Client: What surface does this nanobody cover on its target, a cyclic nucleotide-binding domain-containing protein from Gammaproteobacteria?

The target sequence is: NIIKTKKPIQKVQTLFKAGHELKSLYAILSGTIKSYTITEQGDEQITGFHLAGDLVGFDAIGTGLHPSFAQALETSMVCEIPFETLDDLSGKMPNMRKQ

The starting nanobody is: QVQLVESGGGSVQAGGSLRLSCAASGYTGRLLATAWFRQAPGKGDERVAVIEASTGYTNYADSVKGRFTISQDNAKNTVYLQMNSLKPEDTALYYCASLFMLGSGVAELNWGQGTQVTVSS

In silico complex, binder last:
Amino acid sequence: NIIKTKKPIQKVQTLFKAGHELKSLYAILSGTIKSYTITEQGDEQITGFHLAGDLVGFDAIGTGLHPSFAQALETSMVCEIPFETLDDLSGKMPNMRKQ
Amino acid sequence: QVQLVESGGGSVQAGGSLRLSCAASGYTGRLLATAWFRQAPGKGDERVAVIEASTGYTNYADSVKGRFTISQDNAKNTVYLQMNSLKPEDTALYYCASLFMLGSGVAELNWGQGTQVTVSS
Repeated sequence: NIIKTKKPIQKVQTLFKAGHELKSLYAILSGTIKSYTITEQGDEQITGFHLAGDLVGFDAIGTGLHPSFAQALETSMVCEIPFETLDDLSGKMPNMRKQ
Repeated sequence: QVQLVESGGGSVQAGGSLRLSCAASGYTGRLLATAWFRQAPGKGDERVAVIEASTGYTNYADSVKGRFTISQDNAKNTVYLQMNSLKPEDTALYYCASLFMLGSGVAELNWGQGTQVTVSS
């Protein structure tokens, strides 16, 4: 089953925000994505840097809500993988044994 | 063409252990994530465990938490499911699904055929 959704992401654009619903995962084709949380004092706490070949957003799969923000540090290209398309990985119906 | 082959299933008595393997071959690109699912007779599929390849992040269904462990061996392109303290309720066809990023910049989701696990009282 092939997923073809390439998206350019501009410097400083966010892919997702902490507390927001998991809608898509993003596989990075080029560029650099920062993931971070914001402390109660309003400071960013970087949790990771993600490069080509990395998947971003997977840590939301257990709760359904992103625990962190993800922001492009430079113009980047990503493959957006809609979570609805990945129902088998989430355990939701329908069962996609073969596509 | 990516192929996933499960192995390690079989029959055990309650309280026993099994280790399942999900071996991937034939892909050109990067493995992003793998999940184990199970299908018991007369029931829908249940996602029992997931692992993200680059970070090692895991998540488990409540029904198996503390008893099953998902792990990976990147050198062998293989993901494992260690199943301990097995119960009759764990009887099911177990299959893996893996998400790949291909060199062309698209993602591909593939499934294996499954391996049967039977747990008797």

Consultant: It covers a largely hydrophobic patch of strands and neighboring helices, including the target's N-terminal strand. Residues are numbered sequentially along each chain, without an antibody numbering scheme. The structures are computed, and every verdict on binding is a prediction drawn from a modeled interface, not a measurement.

Client: What does L99F+S104A do in CDR3?

Consultant: This mutant is predicted to bind worse. In the parent sequence, Leu99 grazes target Ile3, Ile81 and Leu86, while Ser104 makes a backbone hydrogen bond to target Lys6. The mutant has no reliable modeled pose, so the contacts cannot show which mutation is responsible.

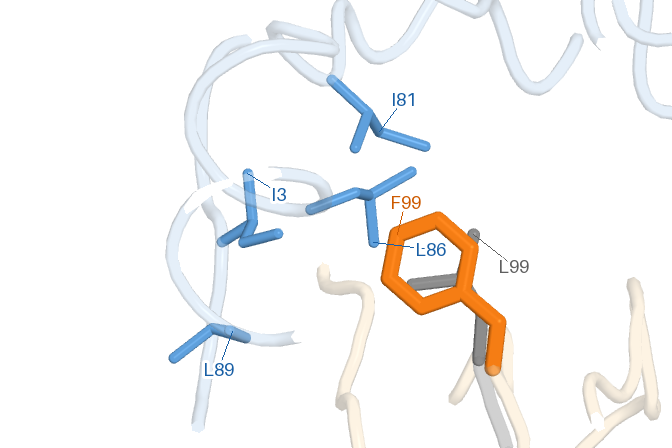
L99F beside target Ile3, Ile81 and Leu86, with the old side chain gray, the new one orange and target residues blue. These views use one predicted model apiece and draw its polar contacts as dashes; the text follows the consensus of the predictions, so the two can differ.

Client: How about A107V, in the same loop?

Consultant: Predicted binding is improved, and this becomes the parent sequence. Like alanine, Val107 pairs its backbone with target Ile3 and rests against Ile3 and Ile81, but it also reaches Cys79. Its extra methyl groups probably fill hydrophobic space between these strands, outweighing contacts lost elsewhere.

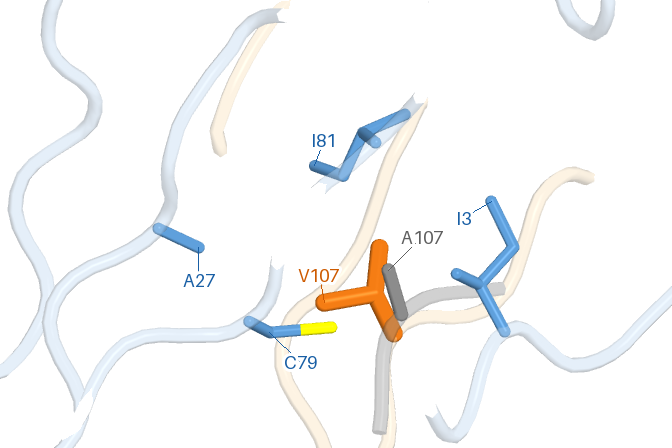
A107V with target Ile3, Cys79 and Ile81.

Client: What happens with L32Y+L109K?

Consultant: It is expected to be a weaker binder. In CDR1, Tyr32 keeps leucine's contact with target Leu55, adds Ala27 and hydrogen-bonds to the Gly53 backbone. In CDR3, Lys109 trades hydrophobic contact with target Leu89 for a hydrogen bond to the Thr85 backbone. The new bonds may not repay the lost packing, though neither mutation is isolated.

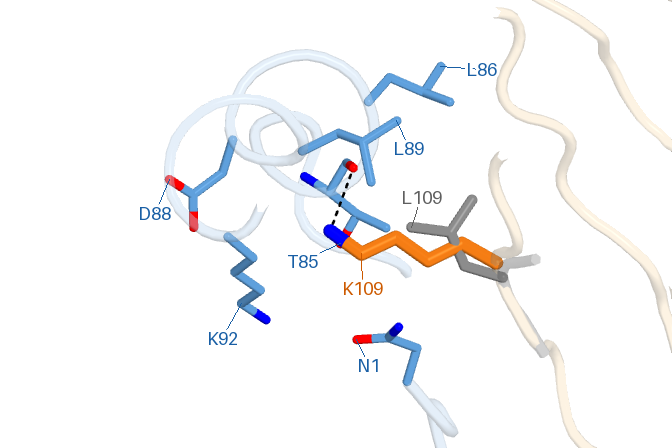
L109K near target Asn1, Thr85 and Leu89.

Client: And R30V+E108Y?

Consultant: Predicted binding is reduced. Arg30 in CDR1 forms a salt bridge with target Asp54 and a hydrogen bond to the Gly53 backbone, whereas valine merely touches Gly53. Tyr108 in CDR3 gains contact with target Ile2, where glutamate only brushed Asn1. Losing arginine's polar bonds is one plausible cost.

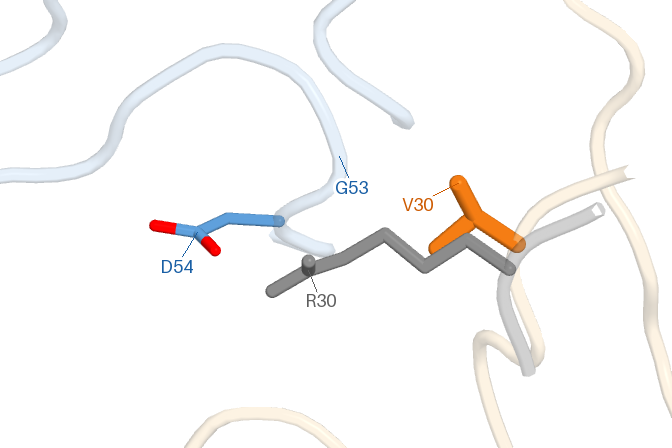
R30V beside target Gly53 and Asp54.

Client: How does M101V fare?

Consultant: The mutant is predicted to bind worse. Met101 in CDR3 lies across target Ala27, Leu29 and Gly53, while valine only skims the latter two. A short, branched side chain apparently lacks the reach for this patch.

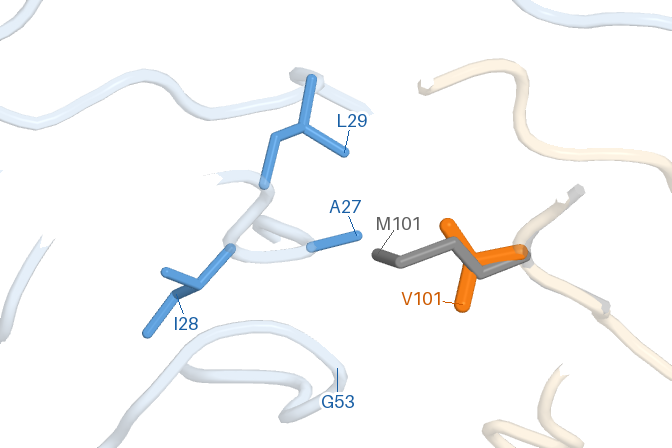
M101V with target Ala27, Leu29 and Gly53.

Client: What about E52L in CDR2?

Consultant: It is expected to be a much weaker binder. Glu52 sits against target Leu55 and Phe58, which might seem to invite leucine, yet the mutant yields no dependable pose. The position may need a polar group, but there are no new contacts to confirm that.

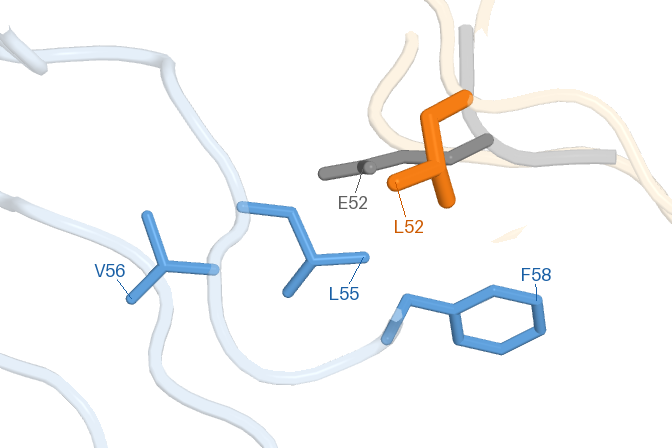
E52L near target Leu55 and Phe58.

Client: Staying in CDR2, what does V50I do?

Consultant: This mutant is predicted to bind better and is carried forward. Val50 contacts target Phe58, and isoleucine extends to Ile61 and Leu86 too, probably filling a hydrophobic gap between the helices. The nanobody's framework also engages more, with Asp45 and Arg47 hydrogen-bonding to the backbones of target Ser90 and Leu86, respectively.

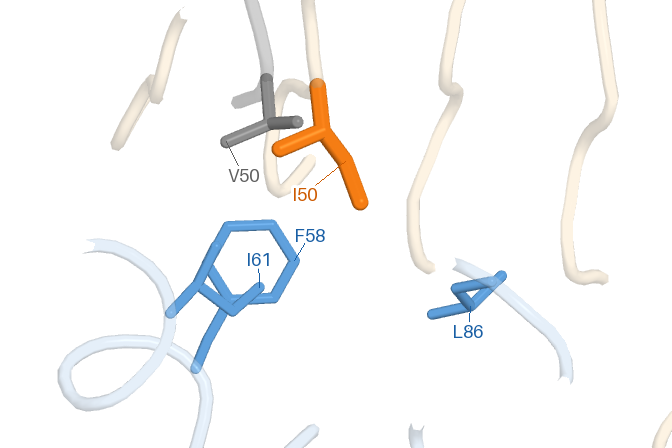
V50I among target Phe58, Ile61 and Leu86.

Client: What comes of L99I+V107A?

Consultant: Predicted binding is sharply reduced. Ile99 retains leucine's contacts with target Ile81 and Leu86 and adds Ile3, but Ala107 loses the side-chain packing on target Ile3 and Cys79. Reversing the earlier valine gain probably hurts, and isoleucine's branching may add to the cost.

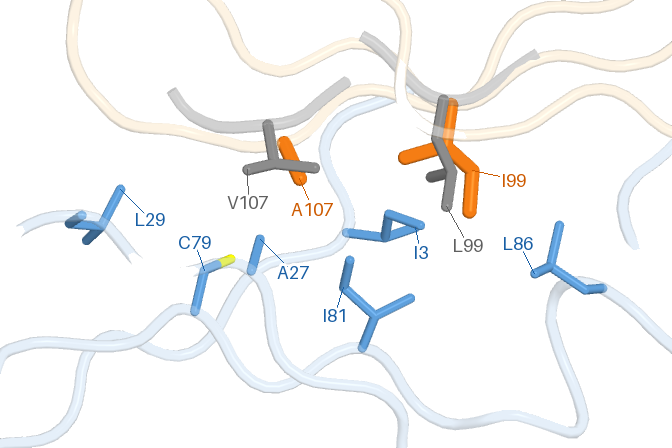
V107A and L99I with target Ile3, Cys79, Ile81 and Leu86.

Client: How does R30L+A33V compare in CDR1?

Consultant: It is expected to be a weaker binder. Leu30 still touches target Gly53 but gives up the hydrogen bond there and the salt bridge to Asp54. Val33 meets target Phe58 just as alanine does, so it seems to offer nothing new in return.

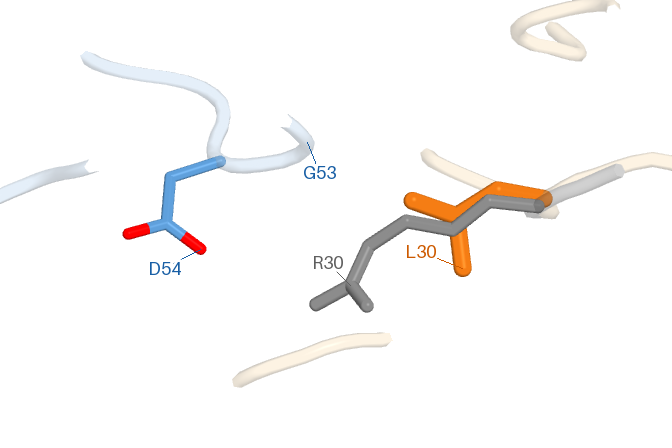
R30L beside target Gly53 and Asp54.

Client: And R30W by itself?

Consultant: Predicted binding is essentially unchanged, so the parent sequence keeps arginine. Tryptophan also forfeits those polar bonds, but its broad ring spreads over target Leu29, Ala52 and Gly53. That wider packing appears to compensate.

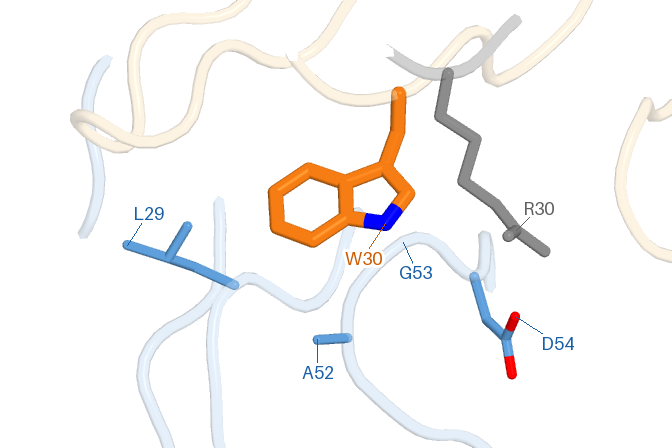
R30W with target Leu29, Ala52, Gly53 and Asp54.

Client: What is the result for R30H+M101L?

Consultant: The mutant is predicted to bind far worse. His30 touches only target Gly53, with neither arginine's bonds nor tryptophan's spread. Leu101 holds on to target Leu29 but loses Ala27 and Gly53, and framework Asp45 lets go of target Ser90. Both mutations thin the interface, so both may contribute.

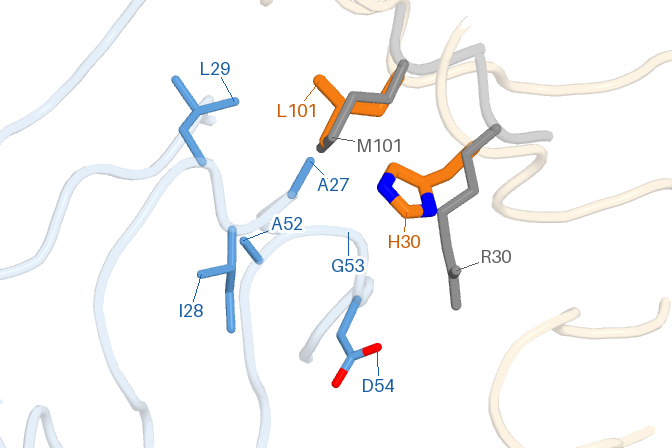
M101L and R30H near target Ala27, Leu29, Gly53 and Asp54.

Client: What does L32A do?

Consultant: Predicted binding is reduced. Alanine still touches target Leu55, as leucine does, but presumably buries less of it. The nanobody's Met101 also loses target Leu29, suggesting that Leu32 helps support the surrounding packing.

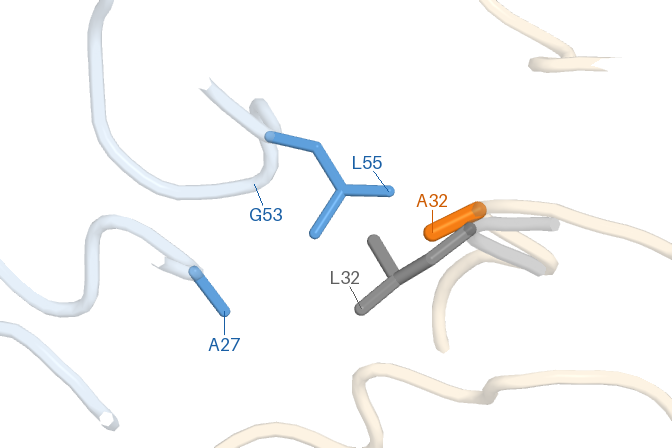
L32A with target Ala27, Gly53 and Leu55.

Client: How about E52N+Y57S in CDR2?

Consultant: This is expected to be a stronger binder, and it becomes the parent sequence. Asn52 keeps glutamate's contact with target Phe58 and adds a hydrogen bond to the Leu55 backbone. Ser57 also stays on Phe58 but loses tyrosine's contact with target Asp59. A neutral amide satisfying a backbone group is an attractive explanation, though the credit belongs to the pair.

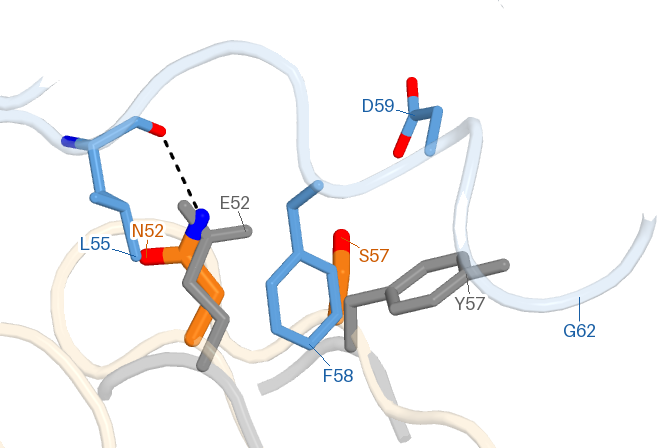
E52N and Y57S beside target Leu55, Phe58 and Asp59.

Client: What if N52M follows?

Consultant: Predicted binding is greatly reduced. Methionine lies against target Leu55 and Phe58 but cannot replace asparagine's hydrogen bond, and framework Phe37 slips off target Leu86 and Leu89. Together with the leucine result, this suggests that position 52 needs polarity despite its hydrophobic neighbors.

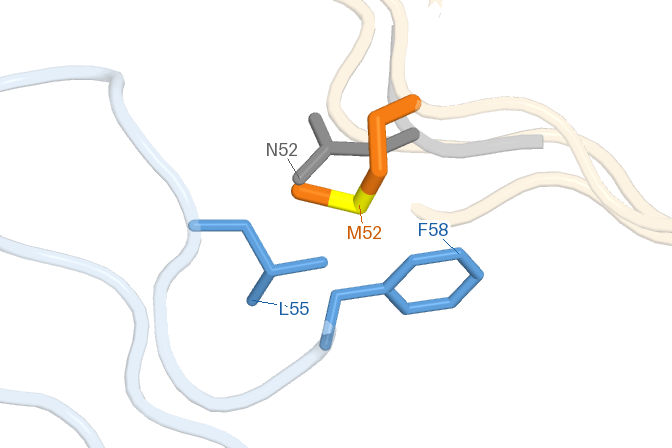
N52M next to target Leu55 and Phe58.

Client: And V107P?

Consultant: It is predicted to bind worse. Proline preserves valine's packing on target Ile3, Cys79 and Ile81, but the backbone hydrogen bond to Ile3 disappears. Proline has no amide hydrogen to donate, which likely disrupts the pairing with that strand.

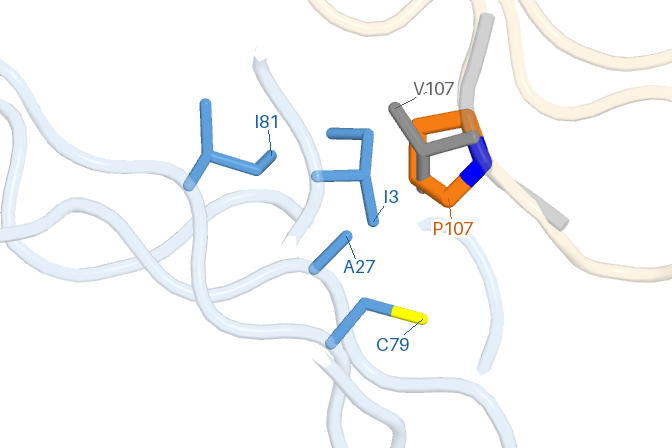
V107P with target Ile3, Cys79 and Ile81.

Client: What happens with R30W+L102F?

Consultant: Predicted binding is improved, and both mutations are kept. Trp30 exchanges arginine's polar bonds for packing on target Ala52 and Gly53. In CDR3, Phe102 just brushes target Leu29, where leucine had no consistent contact. Nearby, Leu32 gains target Ala27 and Leu55, and Met101 gains Ile28. Tryptophan alone was neutral in an earlier parent sequence, so the benefit may come from phenylalanine, the combination or the changed background.

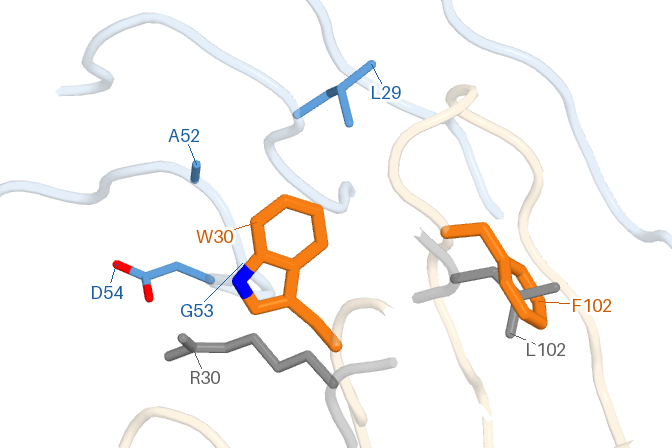
R30W and L102F near target Leu29, Ala52 and Gly53.

Client: How does L32F+F102Y do?

Consultant: The mutant is expected to be a weaker binder. Phe32 adds target Gly53 and Asp54 to leucine's contacts with Ala27 and Leu55, while Tyr102 grazes target Leu29 as phenylalanine does. These contacts do not explain the decline, and either mutation could be the cause.

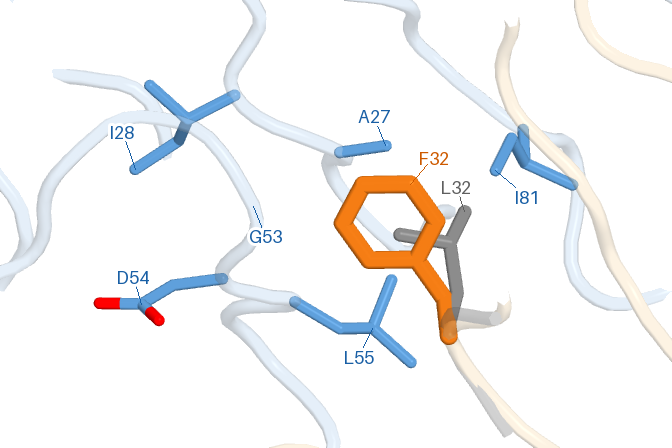
L32F with target Ala27, Gly53, Asp54 and Leu55.

Client: What about L99E?

Consultant: It is predicted to bind much worse. Leu99 nestles against target Ile81 and Leu86, and with glutamate the complex has no trustworthy pose. Burying a negative charge among those hydrophobic side chains is probably too costly.

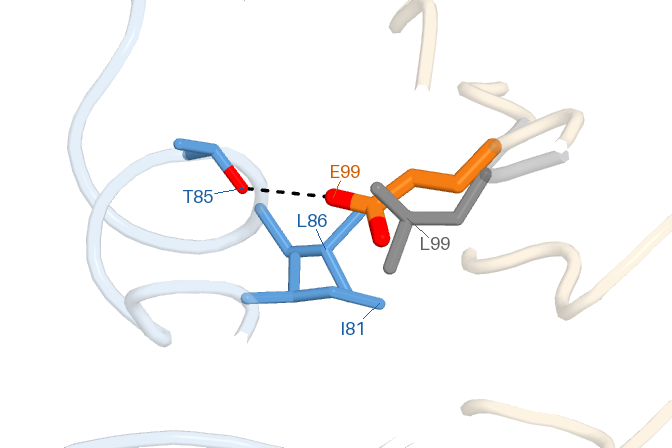
L99E near target Ile81, Thr85 and Leu86.

Client: And W30L+L32M?

Consultant: Predicted binding is strongly reduced. Leu30 keeps target Gly53 but loses tryptophan's contact with Ala52. Met32 adds target Gly53 and Asp54 to leucine's contacts, while Met101 loses target Ala27. Less coverage at position 30 and displacement of Met101 could both matter.

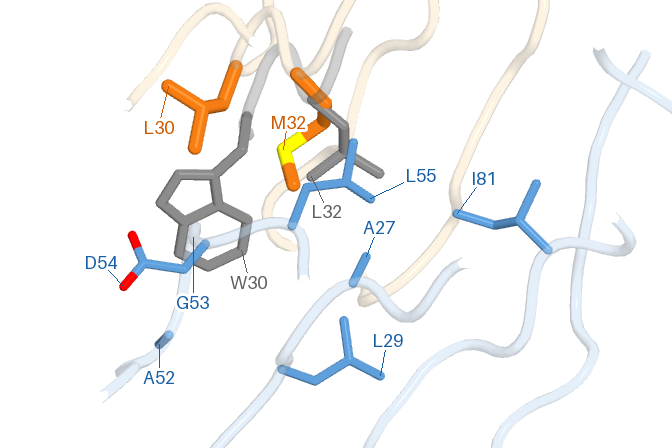
L32M and W30L with target Ala27, Ala52, Gly53 and Leu55.

Client: Which design comes out best overall?

Consultant: The one carrying R30W+V50I+E52N+Y57S+L102F+A107V. It has a confidently modeled interface and is predicted to bind far better than the starting nanobody.

Its sequence is: QVQLVESGGGSVQAGGSLRLSCAASGYTGWLLATAWFRQAPGKGDERVAIINASTGSTNYADSVKGRFTISQDNAKNTVYLQMNSLKPEDTALYYCASLFMFGSGVVELNWGQGTQVTVSS

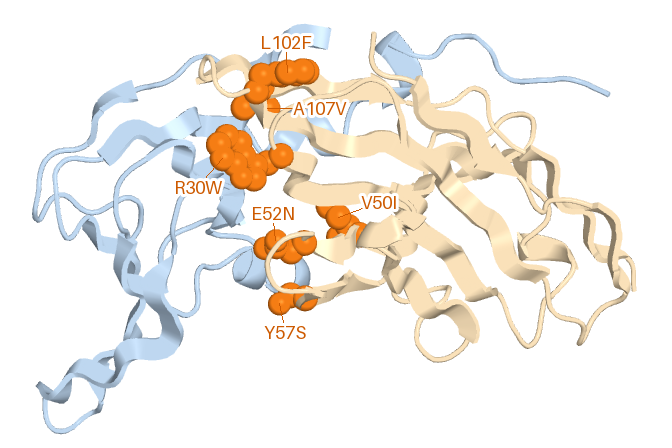
The final complex, with the target pale blue, the nanobody pale orange and side chains that differ from the start as orange spheres.

Client: So what does this target want from a binder?

Consultant: The predictions favor well-fitted hydrophobic side chains, supported by hydrogen bonds to the target's backbone. In CDR3, that means valine at 107 against target Ile3, Cys79 and Ile81, with its backbone free to pair with Ile3. It also means leucine at 99 against target Ile81 and Leu86, and methionine's reach at 101 across target Ala27 to Leu29.

In CDR2, they favor isoleucine at 50 against target Phe58 and Ile61, and polar asparagine at 52 bonding to target Leu55, accompanied by serine at 57. In CDR1, leucine suits position 32, while position 30 takes either arginine's polar bonds or tryptophan's broad face over target Gly53. The best design pairs that tryptophan with phenylalanine at 102.

The predictions argue against a negative charge at 99, leucine or methionine at 52, proline at 107, and shorter side chains at 32, 101 or 107. Mutants with smaller residues at 30, or with aromatics or methionine at 32, also fare worse in the models, although each carries a second mutation that may share the blame.